# Substitutions in a minibinder against spermine/spermidine acetyltransferase

The target is a spermine/spermidine acetyltransferase from Oscillospiraceae. The site spans two helical segments and nearby loops, where arginines and other polar residues surround a small hydrophobic patch. The binder has 87 residues and faces the site with a β-sheet and its loops.

Target sequence: MDREIALRPVDEHNRAQVLALRVEKSQQSFIETTARCLQEAAELALWRPLAVCAGETVVGFCMYGLWEKEGPGGRLWMDRLLIDQRYQGRGYGRAALRAVLRRMADEYPRHRHIYLSLYRDNTAATALYQSLGFVFTGERDHKGEFLMRIDRAKVLAL

Starting binder: MAKKEKSISVDFDPEEDLGINVISLHDKNGNALVLEVVNGKKRLSVVEPGLPDVPGDLEDFKKAFEKIKDKLPKETVEKVEKVLASV

Here is the predicted structure of the unmutated complex.
Amino acid sequence: MDREIALRPVDEHNRAQVLALRVEKSQQSFIETTARCLQEAAELALWRPLAVCAGETVVGFCMYGLWEKEGPGGRLWMDRLLIDQRYQGRGYGRAALRAVLRRMADEYPRHRHIYLSLYRDNTAATALYQSLGFVFTGERDHKGEFLMRIDRAKVLAL
Amino acid sequence: MAKKEKSISVDFDPEEDLGINVISLHDKNGNALVLEVVNGKKRLSVVEPGLPDVPGDLEDFKKAFEKIKDKLPKETVEKVEKVLASV
């Protein structure tokens, strides 16, 4: 058992593994497929799609980006985080979230906040995000999802 | 007791509204044949956990699908066949 992970860019050697990632049917209403995420990243260079790897095994996927059109300086989004159903419950989600948040904070040192959105009834994701210091902002996005954010200072202290 | 040979399981997740179709044929060990079809262009890959993806052969995908298709929901079979006919 090893909770150490690496974040690797999606490339020709891991794309099919990323496309093959699956979540339980009960989670599919909360998570868009990796195929949709990779298409969005192909269309908009702002997105950073990453494979979550335990050693050489792709166990998950995450994607983040700076959406510059949201006010002065833009808003920094953690857009996707999923762990394949075969690997859930082993601490990979928390490890990936810590790693991607640190990567985002390092890449965008001038942005004080990192944002995400989620459906209200996604209680497992809410608990995970709150455990790392995310708080609800009181905002909703255009799809009605609730916004959460974390301060960069909290990310650097993780 | 000897266990029968494991059959390939199918995860199917087409995104036809985006012009993307992805079909993955998995076995119980996580090996997969992954067919990605985007706007008529296809890429077939062989996946083994812990190893880099390698190119696959569409005929191997078709054979694997035919082997298990009697075990799949009729709607799933129809969707897969629609994707295969588009290539």
């Amino acid at each position: 058992m090893d909770r150490e992970i690496a974040l690797r860019p999606v490339d020709e050697h891991n794309r099919a593994q990323v496309l093959a990632l699956r979540v339980e049917k009960s989670q599919q209403s909360f998570i868009e497929t990796t195929a949709r995420c990779l298409q969005e990243a192909a269309e908009l260079a702002l997105w950073r799609p990453l494979a979550v790897c335990a050693g050489e095994t792709v166990v998950g996927f995450c994607m983040y980006g700076l959406w510059e059109k949201e006010g002065p300086g833009g808003r920094l989004w953690m857009d996707r985080l999923l762990i394949d159903q075969r690997y859930q419950g082993r601490g990979y989600g928390r490890a990936a979230l810590r790693a991607v948040l640190r990567r985002m904070a390092d890449e965008y040192p001038r942005h004080r906040h990192i944002y995400l959105s989620l459906y209200r009834d996604n209680t497992a994701a809410t608990a995970l995000y709150q455990s790392l210091g995310f708080v609800f902002t009181g905002e909703r996005d255009h799809k009605g999802e609730f916004l959460m954010r974390i301060d960069r200072a909290k990310v650097l202290a993780l | 007791m000897a266990k029968k040979e494991k059959s390939i399981s199918v995860d199917f997740d087409p995104e036809e509204d985006l012009g993307i179709n992805v079909i993955s044929l998995h076995d119980k060990n996580g090996n997969a044949l992954v067919l990605e079809v985007v706007n008529g262009k296809k890429r077939l890959s062989v996946v083994e956990p812990g190893l880099p993806d390698v190119p696959g052969d569409l005929e191997d995908f078709k054979k694997a699908f035919e082997k298990i298709k009697d075990k799949l929901p009729k709607e799933t079979v129809e969707k897969v066949e629609k994707v295969l006919a588009s290539v």

All structures here, and every gain, loss or retention of binding, are computed rather than measured. Substitutions are always in the binder, and each variant is compared with the parent sequence, the best design up to that point.

## S45L

Predicted affinity falls sharply with S45L. Binder S45, on the fourth strand, only grazes target A16, and with leucine there the binder cannot be placed reliably. The sheet may lie too close to the target helix to admit a larger side chain.

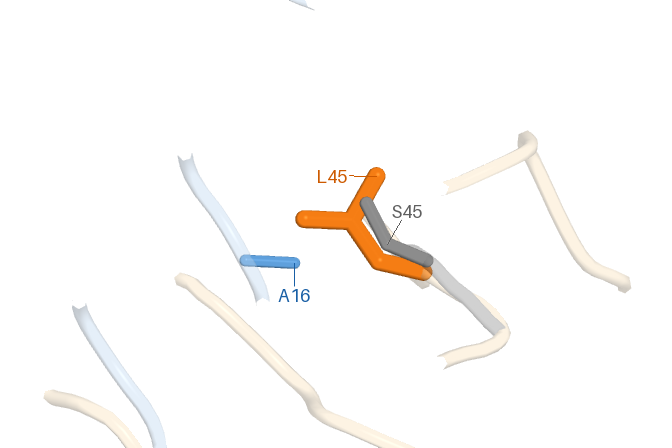
S45L near target A16, with the variant laid onto the parent's pose, the old side chain gray, the new one orange and the target blue. The close-ups each come from a single predicted structure, whose polar contacts are dashed; a bond that most other predictions lack is treated as absent in the text.

## I20L/V22A/R43L

The modelled interface deteriorates severely with I20L/V22A/R43L. In the parent sequence, I20 and V22 on the second strand rest against target Q39 and L19, while binder R43 sits near the like-charged target R15. The variant has no dependable pose. Lost packing may outweigh any relief of repulsion, but the three effects cannot be separated.

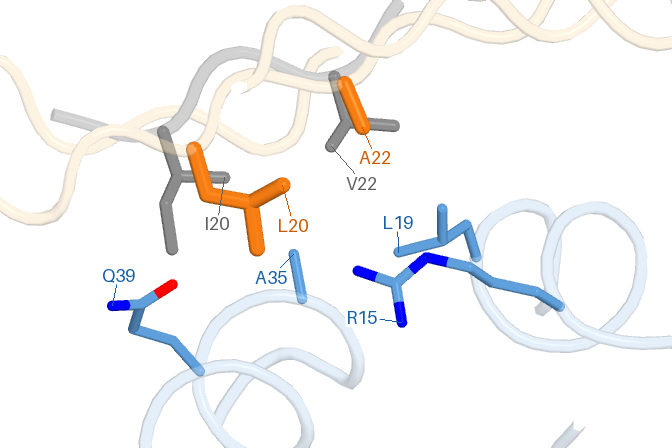
I20L and V22A with target R15, L19, A35 and Q39.

## S7F/S9E/N39K

With S7F/S9E/N39K, predicted affinity rises, and this variant becomes the parent sequence. On the binder's first strand, S9 has no stable contact, whereas E9 forms a salt bridge with target R22. Binder H26 also gains packing against target A20. In the binder's loops, F7 makes no lasting contact and K39 only brushes target Q39 and E43. The new charge pair is a plausible contributor, though it is not tested alone.

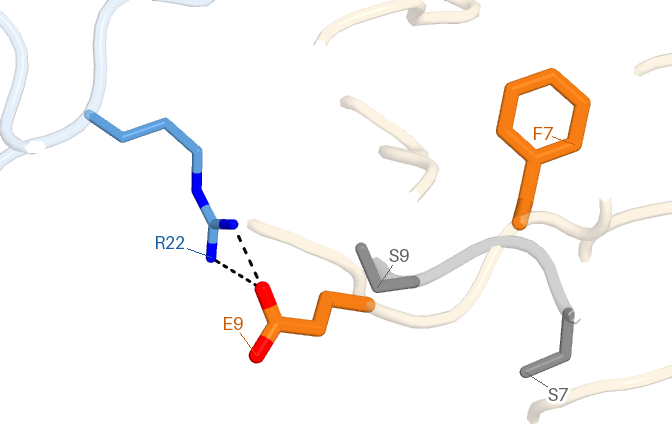
S9E and S7F with target R22.

## P14S

P14S improves the modelled interface and is carried forward. Neither proline nor serine at this first-strand position holds a contact with the target, but packing is gained between binder D11 and target R22, and between binder I20 and target A35. Proline restricts the backbone and lacks an amide hydrogen, so removing it may let the sheet settle better.

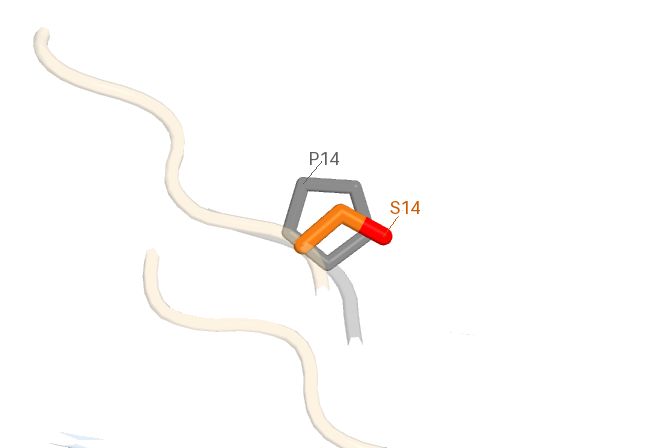
P14S, with no target residue close enough to be drawn.

## E9D/D11R/G50S

Predicted affinity falls steeply for E9D/D11R/G50S. Binder E9 and D11 both form salt bridges with target R22 in the parent sequence. The shorter D9 hardly reaches that arginine, R11 puts a positive charge beside it, and binder H26 stops packing against it. Binder S50 adds a hydrogen bond from its loop to target T57, which apparently cannot offset the disruption.

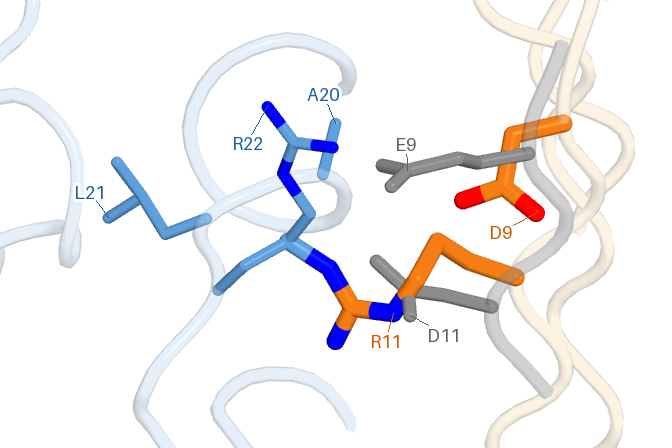
D11R and E9D with target A20, L21 and R22.

## V38P

V38P makes the modelled interface deteriorate markedly. Binder V38, on the third strand, only skims target Q39, and proline makes no persistent contact. Binder I20 also loses its packing against target A35, which suggests that proline distorts the sheet.

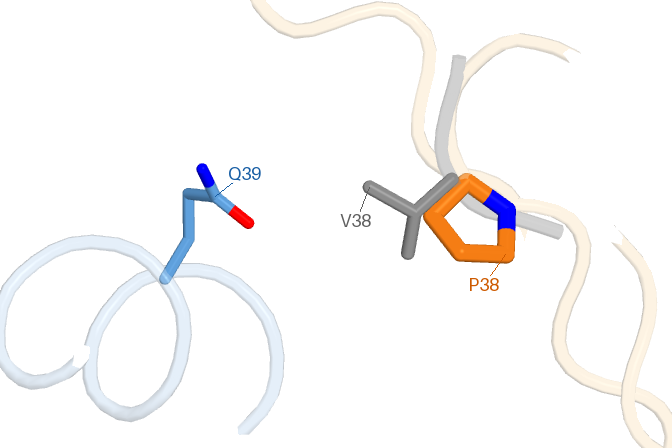
V38P with target Q39.

## D11N/G50V/P52R

For D11N/G50V/P52R, predicted affinity drops far below that of the parent sequence. The substitutions neutralize a partner of target R22, enlarge a loop glycine near target Q17, E56 and T57, and replace the proline lying against target H13. No reliable pose emerges to show which matters most.

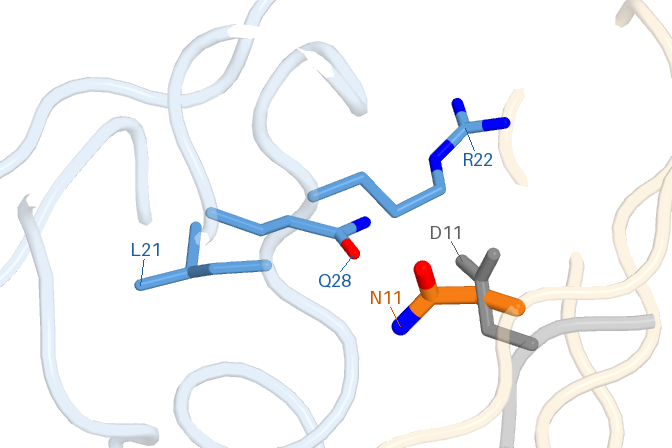
D11N with target L21, R22 and Q28.

## E9D/L18K/E36L

The modelled interface deteriorates greatly with E9D/L18K/E36L. Binder D9 keeps the salt bridge to target R22 here. In a loop, L18K trades packing against target R36 for a salt bridge with target E43. On the third strand, E36L retains packing against target L19 but gives up the salt bridge to target R15. Binder D17 also loses its salt bridge to target R36, and binder I20 its contact with target A35. The new charge pair seems a poor exchange for those with the arginines.

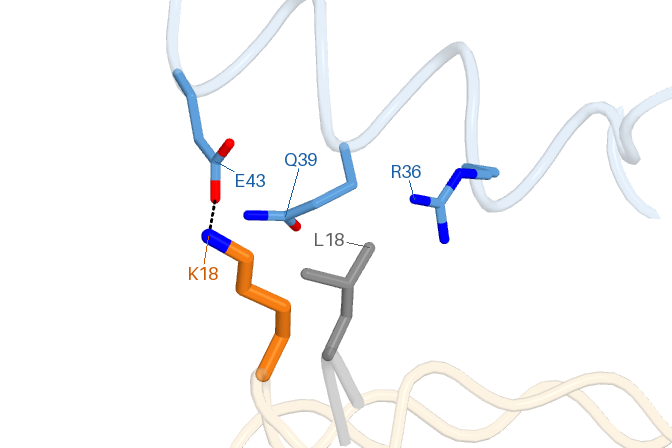
L18K with target R36, Q39 and E43.

## P52N

P52N leaves predicted affinity essentially unchanged, and the parent sequence keeps its proline. Asparagine lies against target H13 as proline does, so this loop contact does not appear to require the ring.

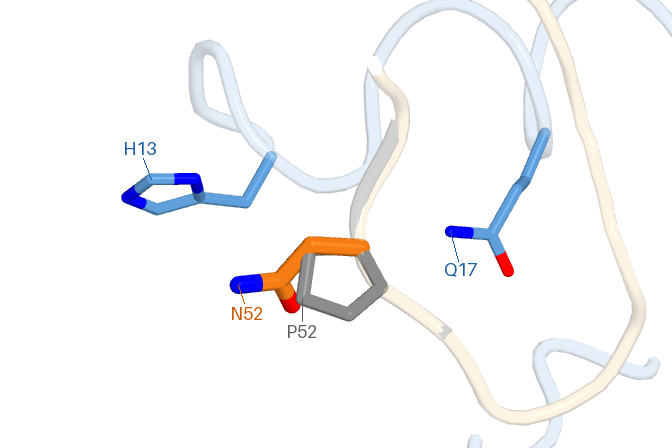
P52N with target H13 and Q17.

## D53G

A large fall in predicted affinity follows D53G. From its loop, binder D53 nestles against target H13, N14 and A16. It also hydrogen bonds to the backbone of target R15, A16 and Q17, and to the Q17 side chain. This resembles a helix cap, in which a carboxylate accepts bonds from the exposed amides at the start of a helix. Glycine keeps only the backbone-to-backbone bond with target H13, so loss of the cap is a likely cause. Binder V34 also shifts from target A16 to A20, and binder I20 leaves target A35.

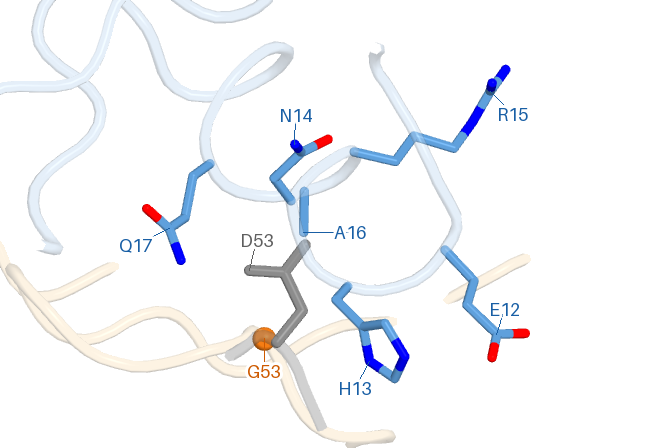
D53G with target E12 through Q17.

## D53S

With D53S, the modelled interface deteriorates heavily. Serine likewise retains only the main-chain bond to target H13. Although it can cap helices, it is shorter than aspartate and uncharged, and appears unable to do so here.

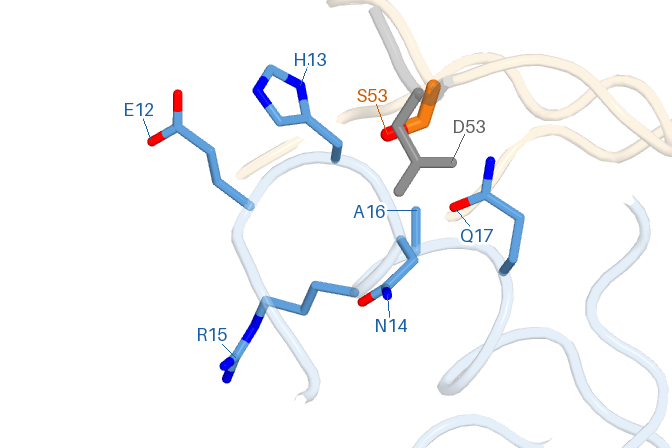
D53S with target E12 through Q17.

## E36I/R43E/P52R

E36I/R43E/P52R sends predicted affinity sharply down. E36I removes the acid paired with target R15, R43E reverses the positive charge near that arginine, and P52R changes the residue against target H13. The complex cannot be modelled with confidence, so whether R43E would help alone remains open.

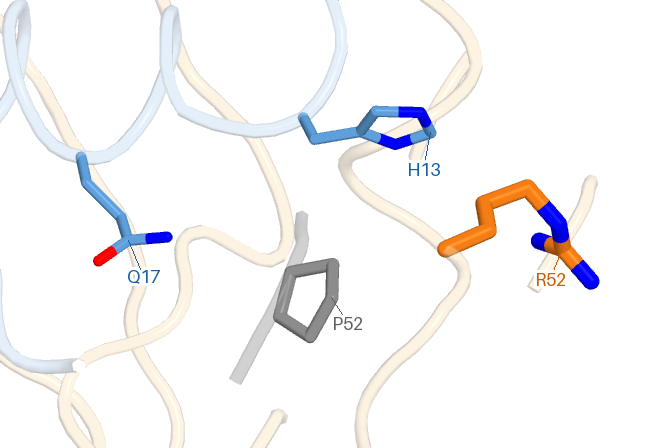
P52R with target H13 and Q17, the variant laid onto the parent's pose.

## V47I/D53G/V77R

The modelled interface deteriorates substantially with V47I/D53G/V77R. On the fourth strand, binder I47 meets target A16 and Q17 just as valine does, and binder position 77, in a helix, has no regular contact either way. Binder G53 again keeps only the backbone bond to target H13. Given its effect alone, D53G could account for the result.

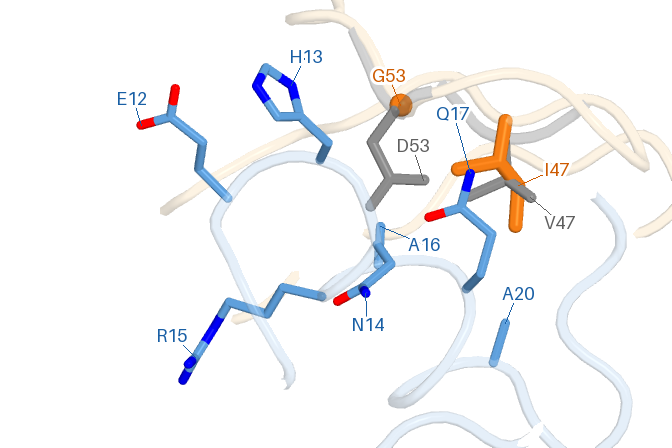
D53G and V47I with target E12 through Q17 and A20.

## E5M/D13K/V54E

Predicted affinity rises with E5M/D13K/V54E, which becomes the parent sequence. On the first strand, binder K13 preserves the packing against target T33 and adds hydrogen bonds to the backbone of target L19 and L21. Lysine's long side chain can offer an amine to carbonyl oxygens, which aspartate cannot. Binder loop positions 5 and 54 make no consistent contact before or after, though indirect contributions remain possible.

The gain comes despite some losses: binder D11's salt bridge with target R22, binder H26's packing against target A20, and binder D53's bond to the backbone of target Q17.

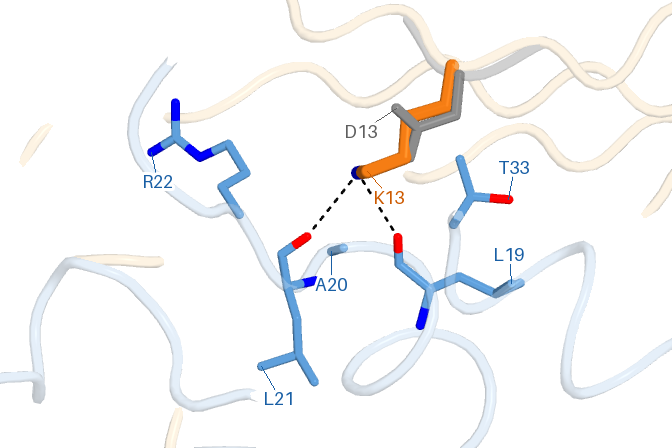
D13K with target L19, A20, L21, R22 and T33.

## D53L

D53L causes a steep fall in predicted affinity. Leucine lies against target H13, N14, A16 and Q17 but makes none of aspartate's hydrogen bonds. Filling the space is apparently not enough at this polar helix end.

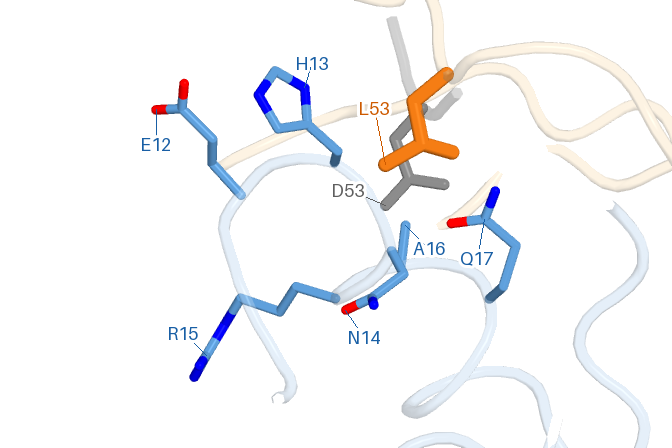
D53L with target E12 through Q17.

## K13D/S14Y/D53S

With K13D/S14Y/D53S, the modelled interface deteriorates severely. Binder D13 still touches target T33 but lacks lysine's bonds to the backbone, and binder Y14 finds no stable partner. Binder S53 bonds only to the backbone of target H13, leaving the helix without the aspartate cap. Binder D11 and H26 regain their earlier contacts, while binder E15 and V34 lose packing against target T33 and A16, respectively. D53S is damaging by itself, so the share of the other substitutions is uncertain.

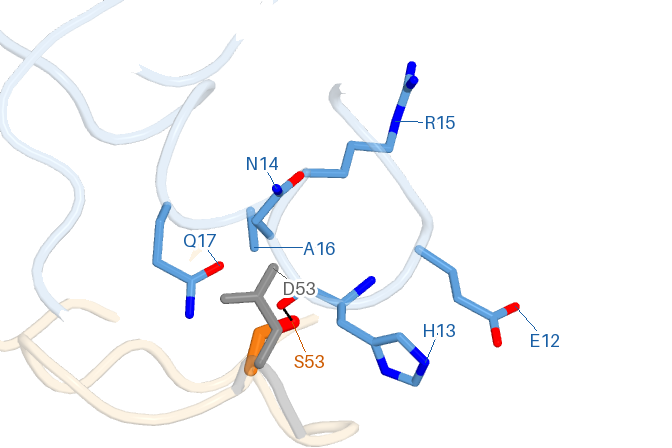
D53S with target E12 through Q17.

## E5M/S7F/S9E/D13K/P14S/N39K/V54E

The best design combines S7F/S9E/N39K, P14S and E5M/D13K/V54E. Its predicted affinity is far above that of the starting binder, and its interface is modelled with confidence.

Final binder: MAKKMKFIEVDFKSEEDLGINVISLHDKNGNALVLEVVKGKKRLSVVEPGLPDEPGDLEDFKKAFEKIKDKLPKETVEKVEKVLASV

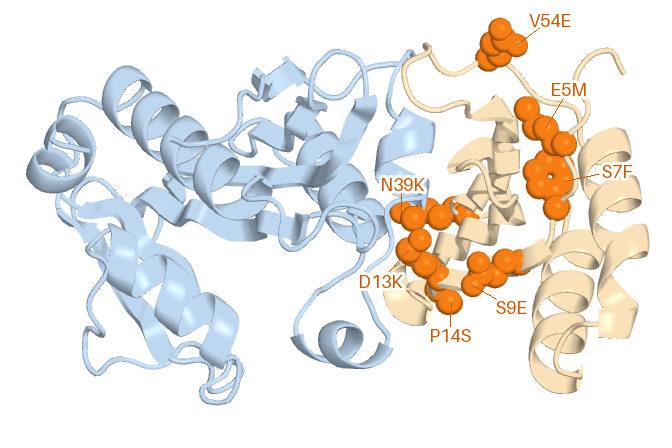
The whole final complex, with the target pale blue, the binder pale orange and the side chains that differ from the start as orange spheres.

## What the predictions favor

The clearest preference is for aspartate at binder position 53, against the helix that begins at target R15. Glycine, serine and leucine each lower predicted affinity greatly on their own.

The predictions also favor acidic partners for the target's arginines: binder E9 for target R22, binder E36 for target R15, and binder E15 and D17 for target R36. Lysine appears to suit binder position 13, where it reaches the backbone of target L19 and L21. Nonpolar packing comes from binder L18, I20, V22, V34 and V47, which together cover target A16, Q17, L19, A35, R36 and Q39. These preferences rest on modelled contacts and combined substitutions, so they are less certain individually.

In the binder's sheet, serine is favored over proline at position 14, while loop position 52 accepts either proline or asparagine. The predictions argue against leucine at binder position 45 and proline at 38 and, more tentatively, against placing an arginine at binder position 11 or removing the acid that pairs with target R15.